# Recognizing a helix and loop on a DUF721 protein

A surface that mixes exposed hydrocarbon with charged and polar groups asks two things of a binder: cover the nonpolar parts, and compensate the polar ones for the water they lose. The site here, on a DUF721 domain-containing protein from the Patescibacteria group, is such a surface. A helix displays a phenylalanine near two glutamates, then runs into a largely polar loop.

The target sequence, possibly one domain of the protein: MRNLSSLLERFAKILNKGSAVKENIAETVFNLAKVNLDPENIYLKNGVLEISASAPAKNEIRLKEEIIKTKLREVYKINISRVLYK

The starting binder, a nanobody: QVQLVESGGGLVQAGGSLRLSCAASGSISRFPTMGWYRQAPGKQRELVAAINVFDKIAYADSVKGRFTISRGNAKNTVYLQMNSLSVEDTAVYYCAAGRSTNPDLFRDESRVDYWGQGTQVTVSS

The predicted pose of the binder on its target:
């Protein structure tokens, strides 16, 4: 049976992984679309990825959307069902 | 082909200043993070400073307040202004570039994708 301290440590790791998730998304977008996204302008909730960026940047990302989603799933186990461009 | 080219190293008296420059060129030049490592004789290479393309910065504790990292407007150049130099700052300084946007993670050498050749900084007493 897991003790309370161990459970609290695992919850803290999950919360910290949220920050790492945005960084991994930004890195993947840079590798595939050569666009620098600020992690602070990336939001992911319930599989919906919301990206705020300049119009040219959004266009470059949109062109690579499917391979970006595939790479995020394959490498980081990040599942994106829908991308919203703001 | 990516190249990182350092300049600005040399010999300086303790208490003096130097400014290092690094220019990235090639197929990728606007890296998410660029920075400086150093290696003193007989020691492991360590991060000195890193800056990302959004101006987030990380410094080694030993250089805070004395060193300032900055990026050029085109973001393919990084500078290190080194003030109040001491003999402990004597090292080979390496420009470094990587794909993470988190400069604190740049302390892990596995996050560095490209290295410069290094430039010697020697601080005499």
């Amino acid at each position: 049976m897991r003790n309370l301290s161990s459970l609290l440590e695992r919850f803290a790791k999950i919360l910290n992984k949220g920050s790492a998730v945005k960084e991994n998304i930004a890195e993947t977008v840079f590798n595939l679309a050569k666009v620098n996204l600020d992690p602070e302008n990336i939001y992911l909730k319930n599989g919906v990825l919301e990206i705020s960026a300049s119009a040219p940047a959004k266009n470059e990302i949109r062109l690579k959307e499917e391979i970006i989603k595939t790479k995020l799933r394959e490498v980081y186990k990040i599942n994106i069902s829908r991308v919203l461009y703001k | 082909q990516v190249q990182l080219v350092e300049s600005g190293g040399g010999l300086v008296q303790a208490g003096g200043s130097l400014r290092l420059s690094c220019a990235a060129s090639g197929s990728i030049s606007r890296f998410p993070t660029m920075g400086w490592y150093r290696q003193a004789p007989g020691k492991q290479r360590e991060l000195v400073a890193a800056i990302n393309v959004f101006d987030k910065i990380a410094y080694a504790d030993s250089v805070k307040g004395r060193f300032t990292i900055s990026r050029g407007n085109a973001k393919n150049t990084v500078y290190l202004q080194m003030n109040s130099l001491s003999v402990e700052d004597t090292a080979v300084y390496y420009c470094a570039a990587g794909r993470s946007t988190n400069p604190d993670l740049f302390r892990d050498e596995s996050r560095v994708d490209y290295w410069g050749q290094g430039t010697q900084v020697t601080v005499s007493s």

Numbering is sequential along each chain and follows no antibody scheme. All structures and outcomes are computed, and none has been confirmed by experiment. Each trial edits the template, meaning the best design so far, which is initially the starting nanobody.

## Trial 1: P32L and V53H

In the binder, Pro32 of CDR1 rests on target Phe30, and Val53 of CDR2 lies against target Asn36. With leucine and histidine in their places, predicted affinity falls sharply. No reliable binding pose emerges. Both replacements are larger and may crowd the interface, though their effects cannot be separated.

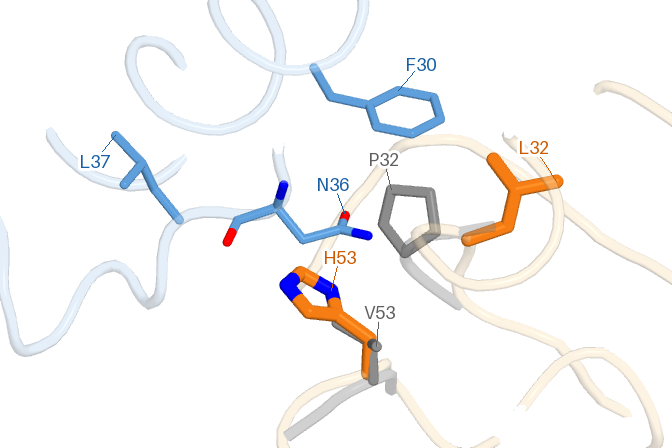
V53H and P32L overlaid on the template's pose, with old side chains gray, new ones orange, and target Phe30, Asn36 and Leu37 blue. Throughout, dashed lines are the polar contacts of just the one model drawn; the discussion ignores those that don't recur across predictions.

## Trial 2: R30S

Binder Arg30, in CDR1, forms a backbone hydrogen bond with target Asn36. The serine variant is predicted to bind more weakly, and its placement becomes uncertain. Serine has the same backbone groups, so that bond alone does not explain the loss.

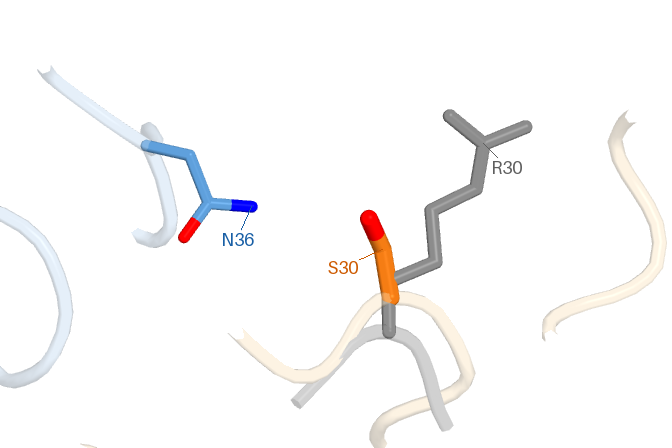
R30S beside target Asn36.

## Trial 3: P32M and R99Y

Binder Pro32 and Arg99 share the ring of target Phe30, and Arg99, in CDR3, also lies against target Glu27. Substituting methionine and tyrosine is predicted to destabilize the complex greatly. No dependable pose remains, perhaps because the new shapes fit poorly around the ring or because a positive charge near the glutamate is lost.

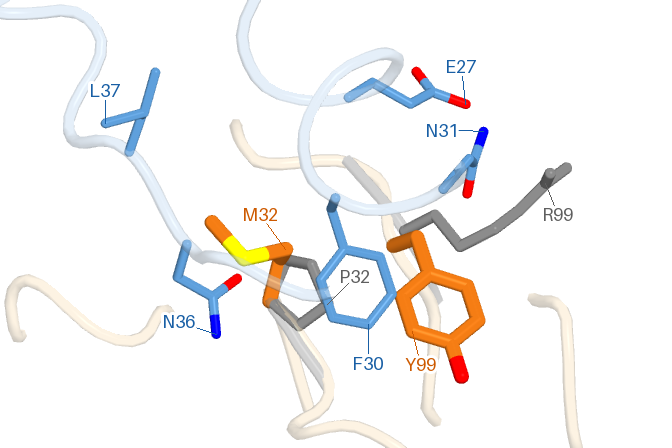
R99Y and P32M on the template's pose, near target Glu27, Phe30 and Asn36.

## Trial 4: F31I and F106L

Binder Phe31 in CDR1 and Phe106 in CDR3 have no lasting contact with the target. Making both aliphatic leaves predicted affinity essentially unchanged, and the edits are not kept. Isoleucine and leucine also stay out of the interface, which probably accounts for the indifference.

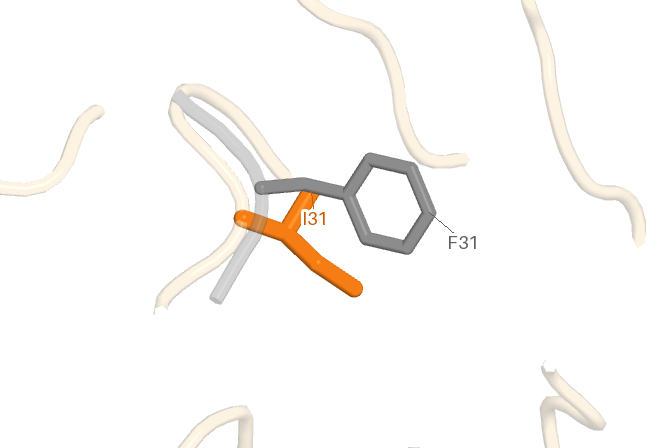
F31I, with no target residue near enough to draw.

## Trial 5: K56R and S110R

Binder Lys56 in CDR2 forms a salt bridge with target Glu40, while Ser110 in CDR3 has no regular partner. When both become arginine, predicted affinity falls steeply and the binding geometry is unresolved. K56R preserves charge, so the cause may be the broader guanidinium group, the added charge in CDR3, or both.

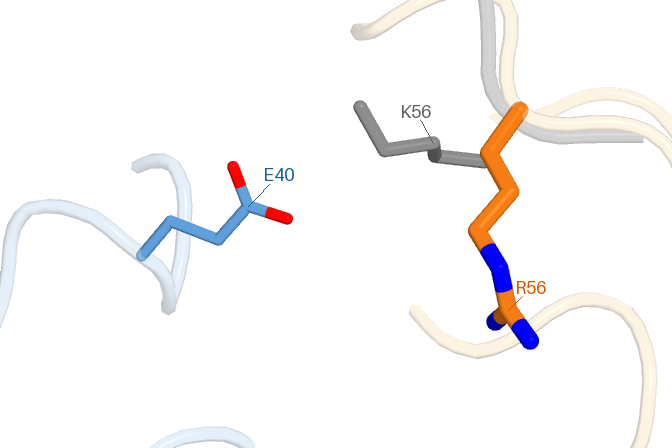
K56R on the template's pose, beside target Glu40.

## Trial 6: P32A and N102Y

Binder Pro32 touches target Phe30, and Asn102 in CDR3 sits against target Glu23 and hydrogen-bonds to it. The variant with alanine and tyrosine is predicted to bind much more weakly. It cannot be placed reliably. Alanine may loosen CDR1, and tyrosine may be too long to reproduce the amide's hydrogen bond.

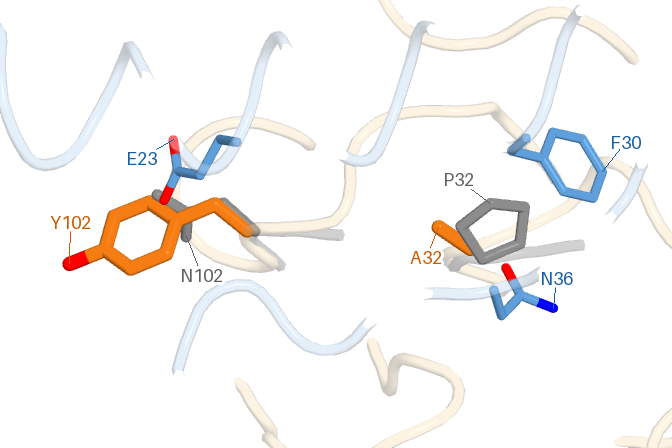
N102Y and P32A on the template's pose, with target Glu23, Phe30 and Asn36.

## Trial 7: R30K and P32G

Both edits lie in CDR1, where Arg30 makes its backbone bond to target Asn36 and Pro32 meets target Phe30. Together they are predicted to destabilize the complex severely, leaving no clear pose. Lysine keeps the charge, but glycine gives up proline's packing surface and backbone restraint, a plausible source of the loss.

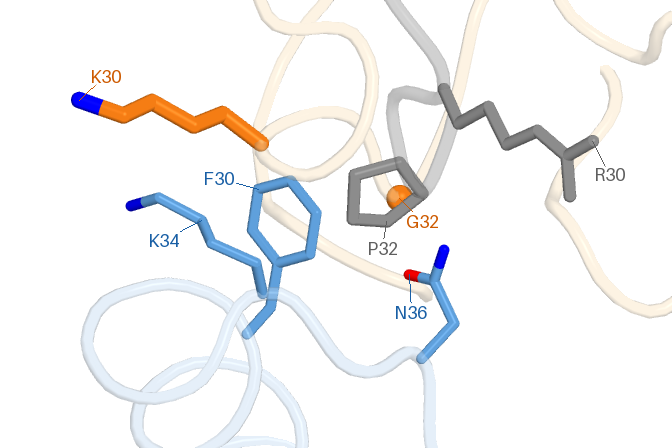
R30K and P32G on the template's pose, near target Phe30, Lys34 and Asn36.

## Trial 8: R30S and T101F

Serine replaces binder Arg30, the backbone partner of target Asn36, and phenylalanine replaces Thr101 of CDR3, which touches target Pro39. Predicted affinity falls, and the new contacts are uncertain. R30S alone gives a similar result, so little can be concluded about the phenylalanine.

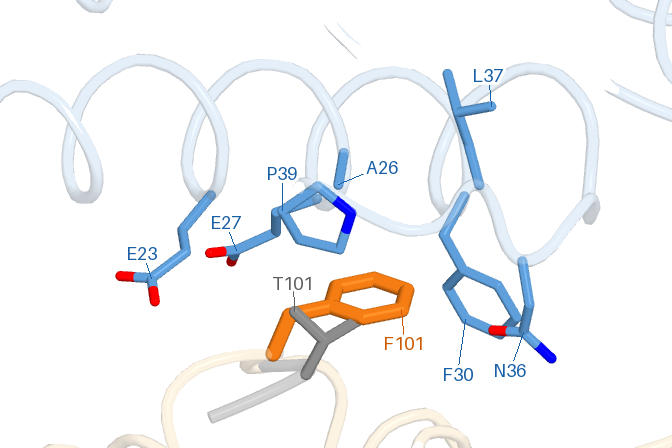
T101F among target residues including Glu23, Ala26, Leu37 and Pro39.

## Trial 9: F54T and R99S

Binder Phe54 in CDR2 lies along target Asn36, Leu37 and Asp38, while binder Arg99 covers target Glu27 and Phe30. With threonine and serine there, the nanobody is predicted to bind far more weakly. It finds no convincing pose, possibly because the small side chains withdraw packing from loop and helix at once.

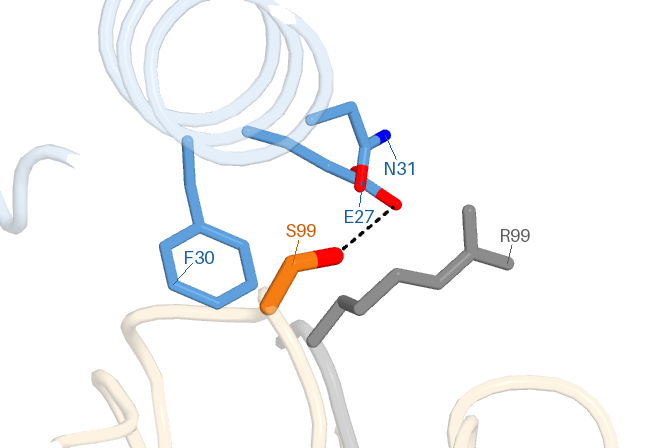
R99S with target Glu27, Phe30 and Asn31.

## Trial 10: F54K and T101R

Positive side chains replace binder Phe54, on the target loop, and binder Thr101, against target Pro39. Predicted affinity falls a long way, with no trustworthy pose. Although target carboxylates lie nearby, flexible cations are costly to desolvate and may be poor substitutes for close packing.

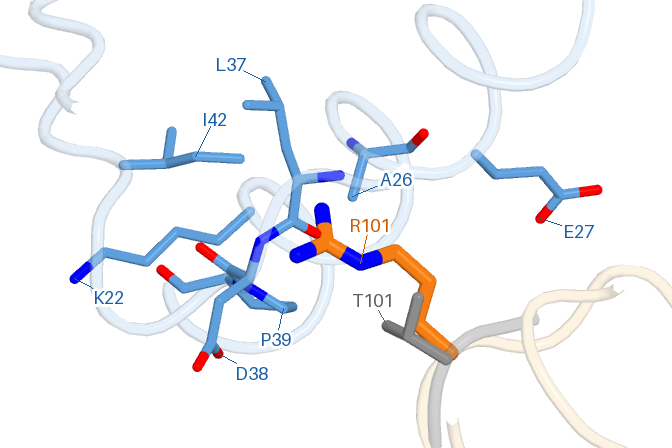
T101R on the template's pose, near target Ala26, Glu27, Asp38 and Pro39.

## Trial 11: R30G and R111G

Binder Arg30 has its backbone bond to target Asn36, and Arg111 in CDR3 only grazes target Glu27. Changing both to glycine is predicted to destabilize the complex strongly. The binder's position is left undefined. Its loops may become too mobile, and it loses positive charge that could attract the acidic helix.

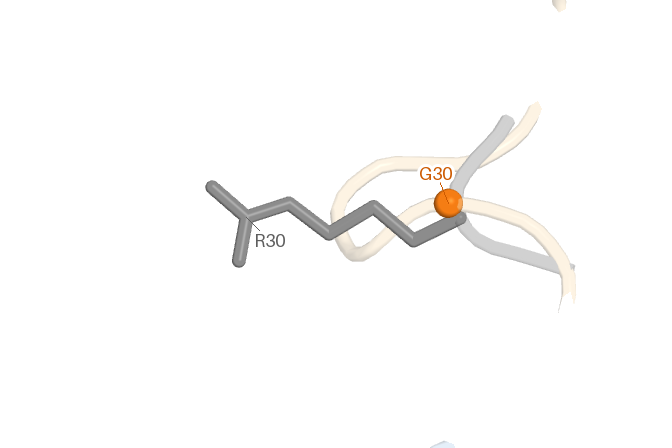
R30G on the template's pose, with no target residue within drawing range.

## Trial 12: S29F

Binder Ser29 in CDR1 makes no persistent contact with the target. With phenylalanine in its place, predicted affinity rises, and this variant becomes the template. The new ring lies against target Phe30 and Lys34. It probably helps by burying nonpolar surface, since both an aromatic ring and a lysine's methylene chain suit a phenyl partner.

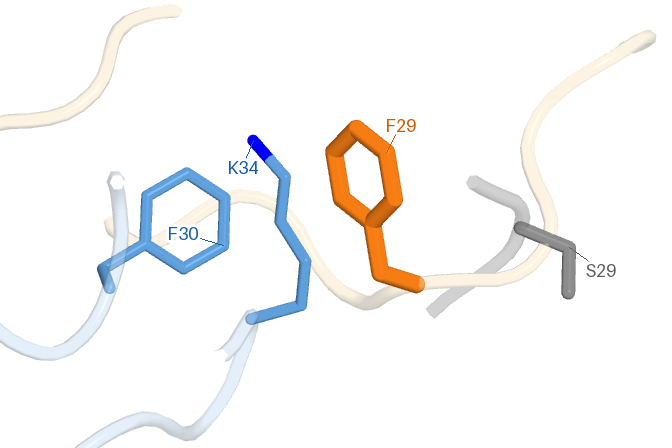
S29F with target Phe30 and Lys34.

## Trial 13: R30S and T101V

On the template carrying Phe29, serine replaces binder Arg30, bonded to target Asn36, and valine replaces binder Thr101, beside target Pro39. The variant is predicted to bind more tightly, and both edits carry forward.

Ser30 keeps the backbone hydrogen bond, while Val101 touches target Glu23 as well as Pro39. Valine exchanges threonine's hydroxyl for a methyl, which may suit the nonpolar proline ring. R30S is unfavorable in the starting design, so either its effect depends on its neighbors or valine outweighs its cost.

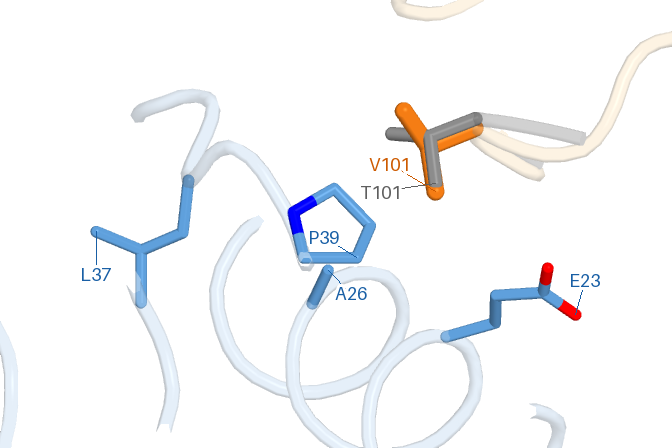
T101V with target Glu23, Ala26, Leu37 and Pro39.

## Trial 14: N102R and R111H

Binder Asn102 hydrogen-bonds to target Glu23, and in this template binder Arg111 forms a salt bridge with target Glu27. With arginine and histidine substituted, predicted affinity falls sharply. Arg102 still touches the glutamate but lacks the hydrogen bond, and His111 has no stable contact. Binder Val101 gains a contact with target Ala26, apparently too little to repay the lost polar interactions.

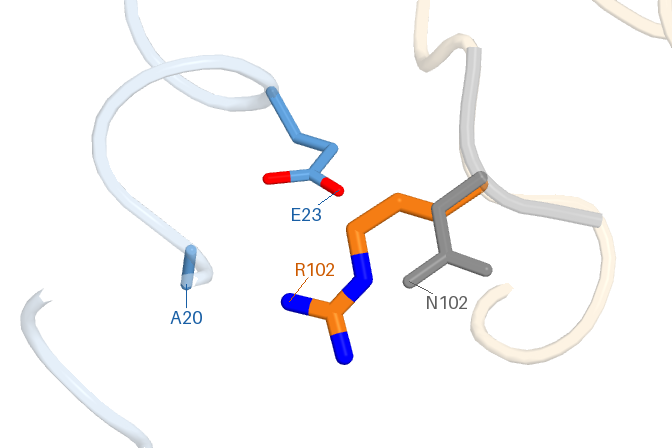
N102R beside target Ala20 and Glu23.

## Trial 15: D55G and F106L

Neither binder Asp55 in CDR2 nor Phe106 in CDR3 consistently touches the target. Replacing them with glycine and leucine is predicted to stabilize the complex, and the template takes on both edits. The new residues also lack lasting contacts, and binder Val101 loses its contact with target Glu23, so the contacts do not explain the gain. Less negative charge near an acidic site, or a more relaxed CDR2 turn, might contribute.

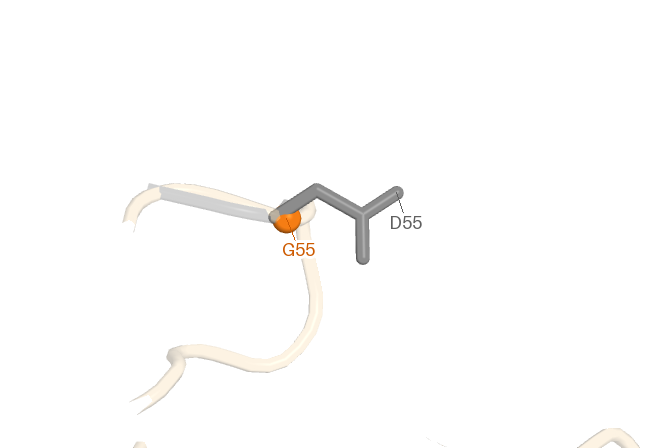
D55G, with no target residue close enough to show.

## Trial 16: F54S and R111E

Binder Phe54 covers target Asn36 through Asp38, and binder Arg111 pairs with target Glu27. The variant with serine and glutamate is predicted to bind far more weakly and has no well-defined pose. Serine probably leaves the loop uncovered, while the charge reversal may turn attraction into repulsion.

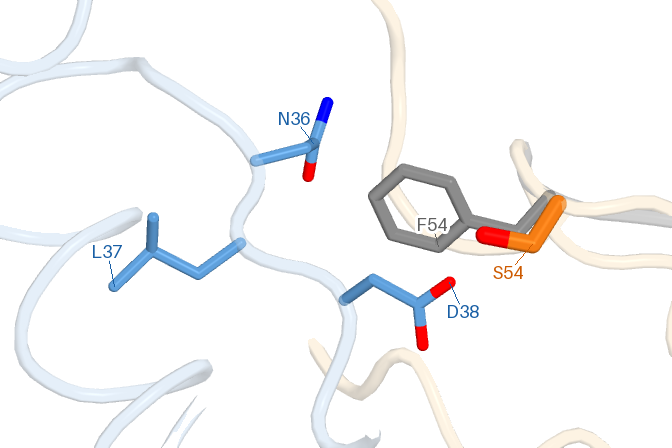
F54S on the template's pose, with target Asn36, Leu37 and Asp38.

## Trial 17: P32D and S100T

Binder Pro32 rests on target Phe30, and Ser100 in CDR3 just brushes target Glu27. Aspartate and threonine at these positions are predicted to destabilize the complex greatly. No credible pose results. A carboxylate would be a poor partner for the phenyl face, though threonine's branching could also disturb CDR3.

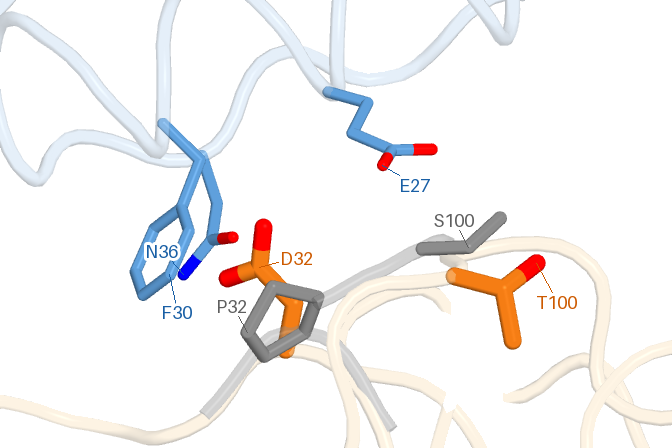
P32D and S100T on the template's pose, near target Glu27, Phe30 and Asn36.

## Trial 18: R99S

Binder Arg99 lies against target Glu27 and Phe30, and in this template it forms a salt bridge with the glutamate. With serine, predicted affinity holds about level, and the template retains arginine. Ser99 hydrogen-bonds to target Glu27 and still touches Phe30, while binder Val101 regains target Glu23. These contacts may offset the lost ion pair. The result casts suspicion on F54T in trial 9, although the template there is different.

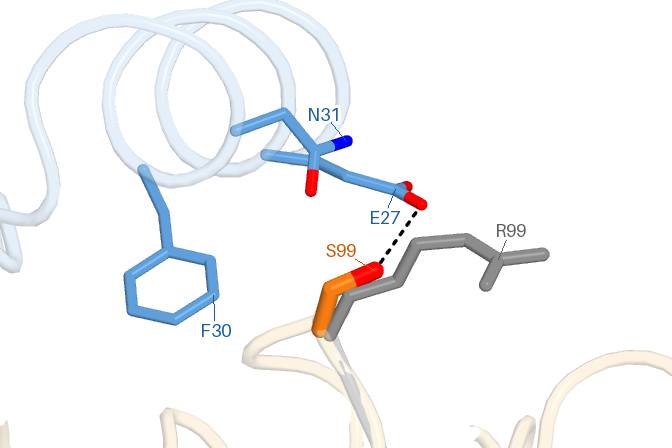
R99S beside target Glu27, Phe30 and Asn31.

## The design with S29F, R30S, D55G, T101V and F106L

The best design overall comes from trial 15 and is predicted to bind far more tightly than the starting nanobody, with a confidently modelled interface.

Its sequence: QVQLVESGGGLVQAGGSLRLSCAASGSIFSFPTMGWYRQAPGKQRELVAAINVFGKIAYADSVKGRFTISRGNAKNTVYLQMNSLSVEDTAVYYCAAGRSVNPDLLRDESRVDYWGQGTQVTVSS

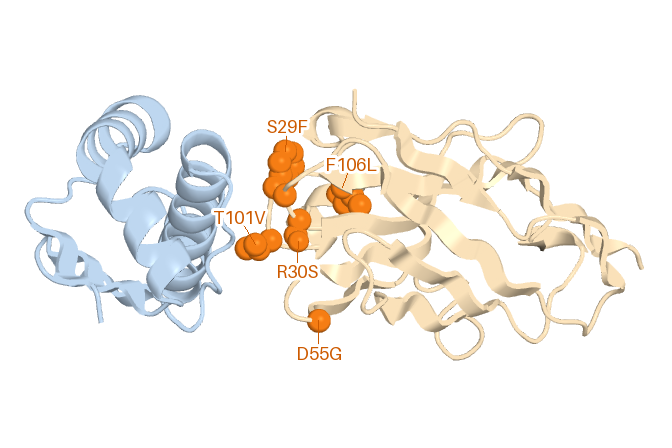
The whole final complex, with the target pale blue, the binder pale orange, and side chains that differ from the start as orange spheres.

## What the target asks of a binder

The predictions favor nonpolar cover around target Phe30, supplied by binder Phe29 and Pro32. Phe29, which also reaches target Lys34, is the only gain traced to a single edit. Along the target loop, the favored arrangement has binder Val53 on Asn36, aromatic Phe54 across Asn36 to Asp38, and compact Val101 against Pro39. Binder position 30 makes a backbone hydrogen bond to target Asn36 with either arginine or serine.

At the target's glutamates, the predictions favor hydrogen-bond donors and well-placed cations: binder Asn102 for Glu23, and binder Arg111 and Arg99 for Glu27. Serine serves about as well at position 99. The starting salt bridge from binder Lys56 to target Glu40 is not among the final contacts.

The predictions argue against replacing binder Pro32, Phe54, Asn102 or Arg111. Every variant that does so suffers a large fall in predicted affinity, although each carries a second edit that may share the blame. They also give no support to adding positive charge simply because the site is acidic: the favored cations pair with a particular carboxylate and leave the nonpolar packing intact.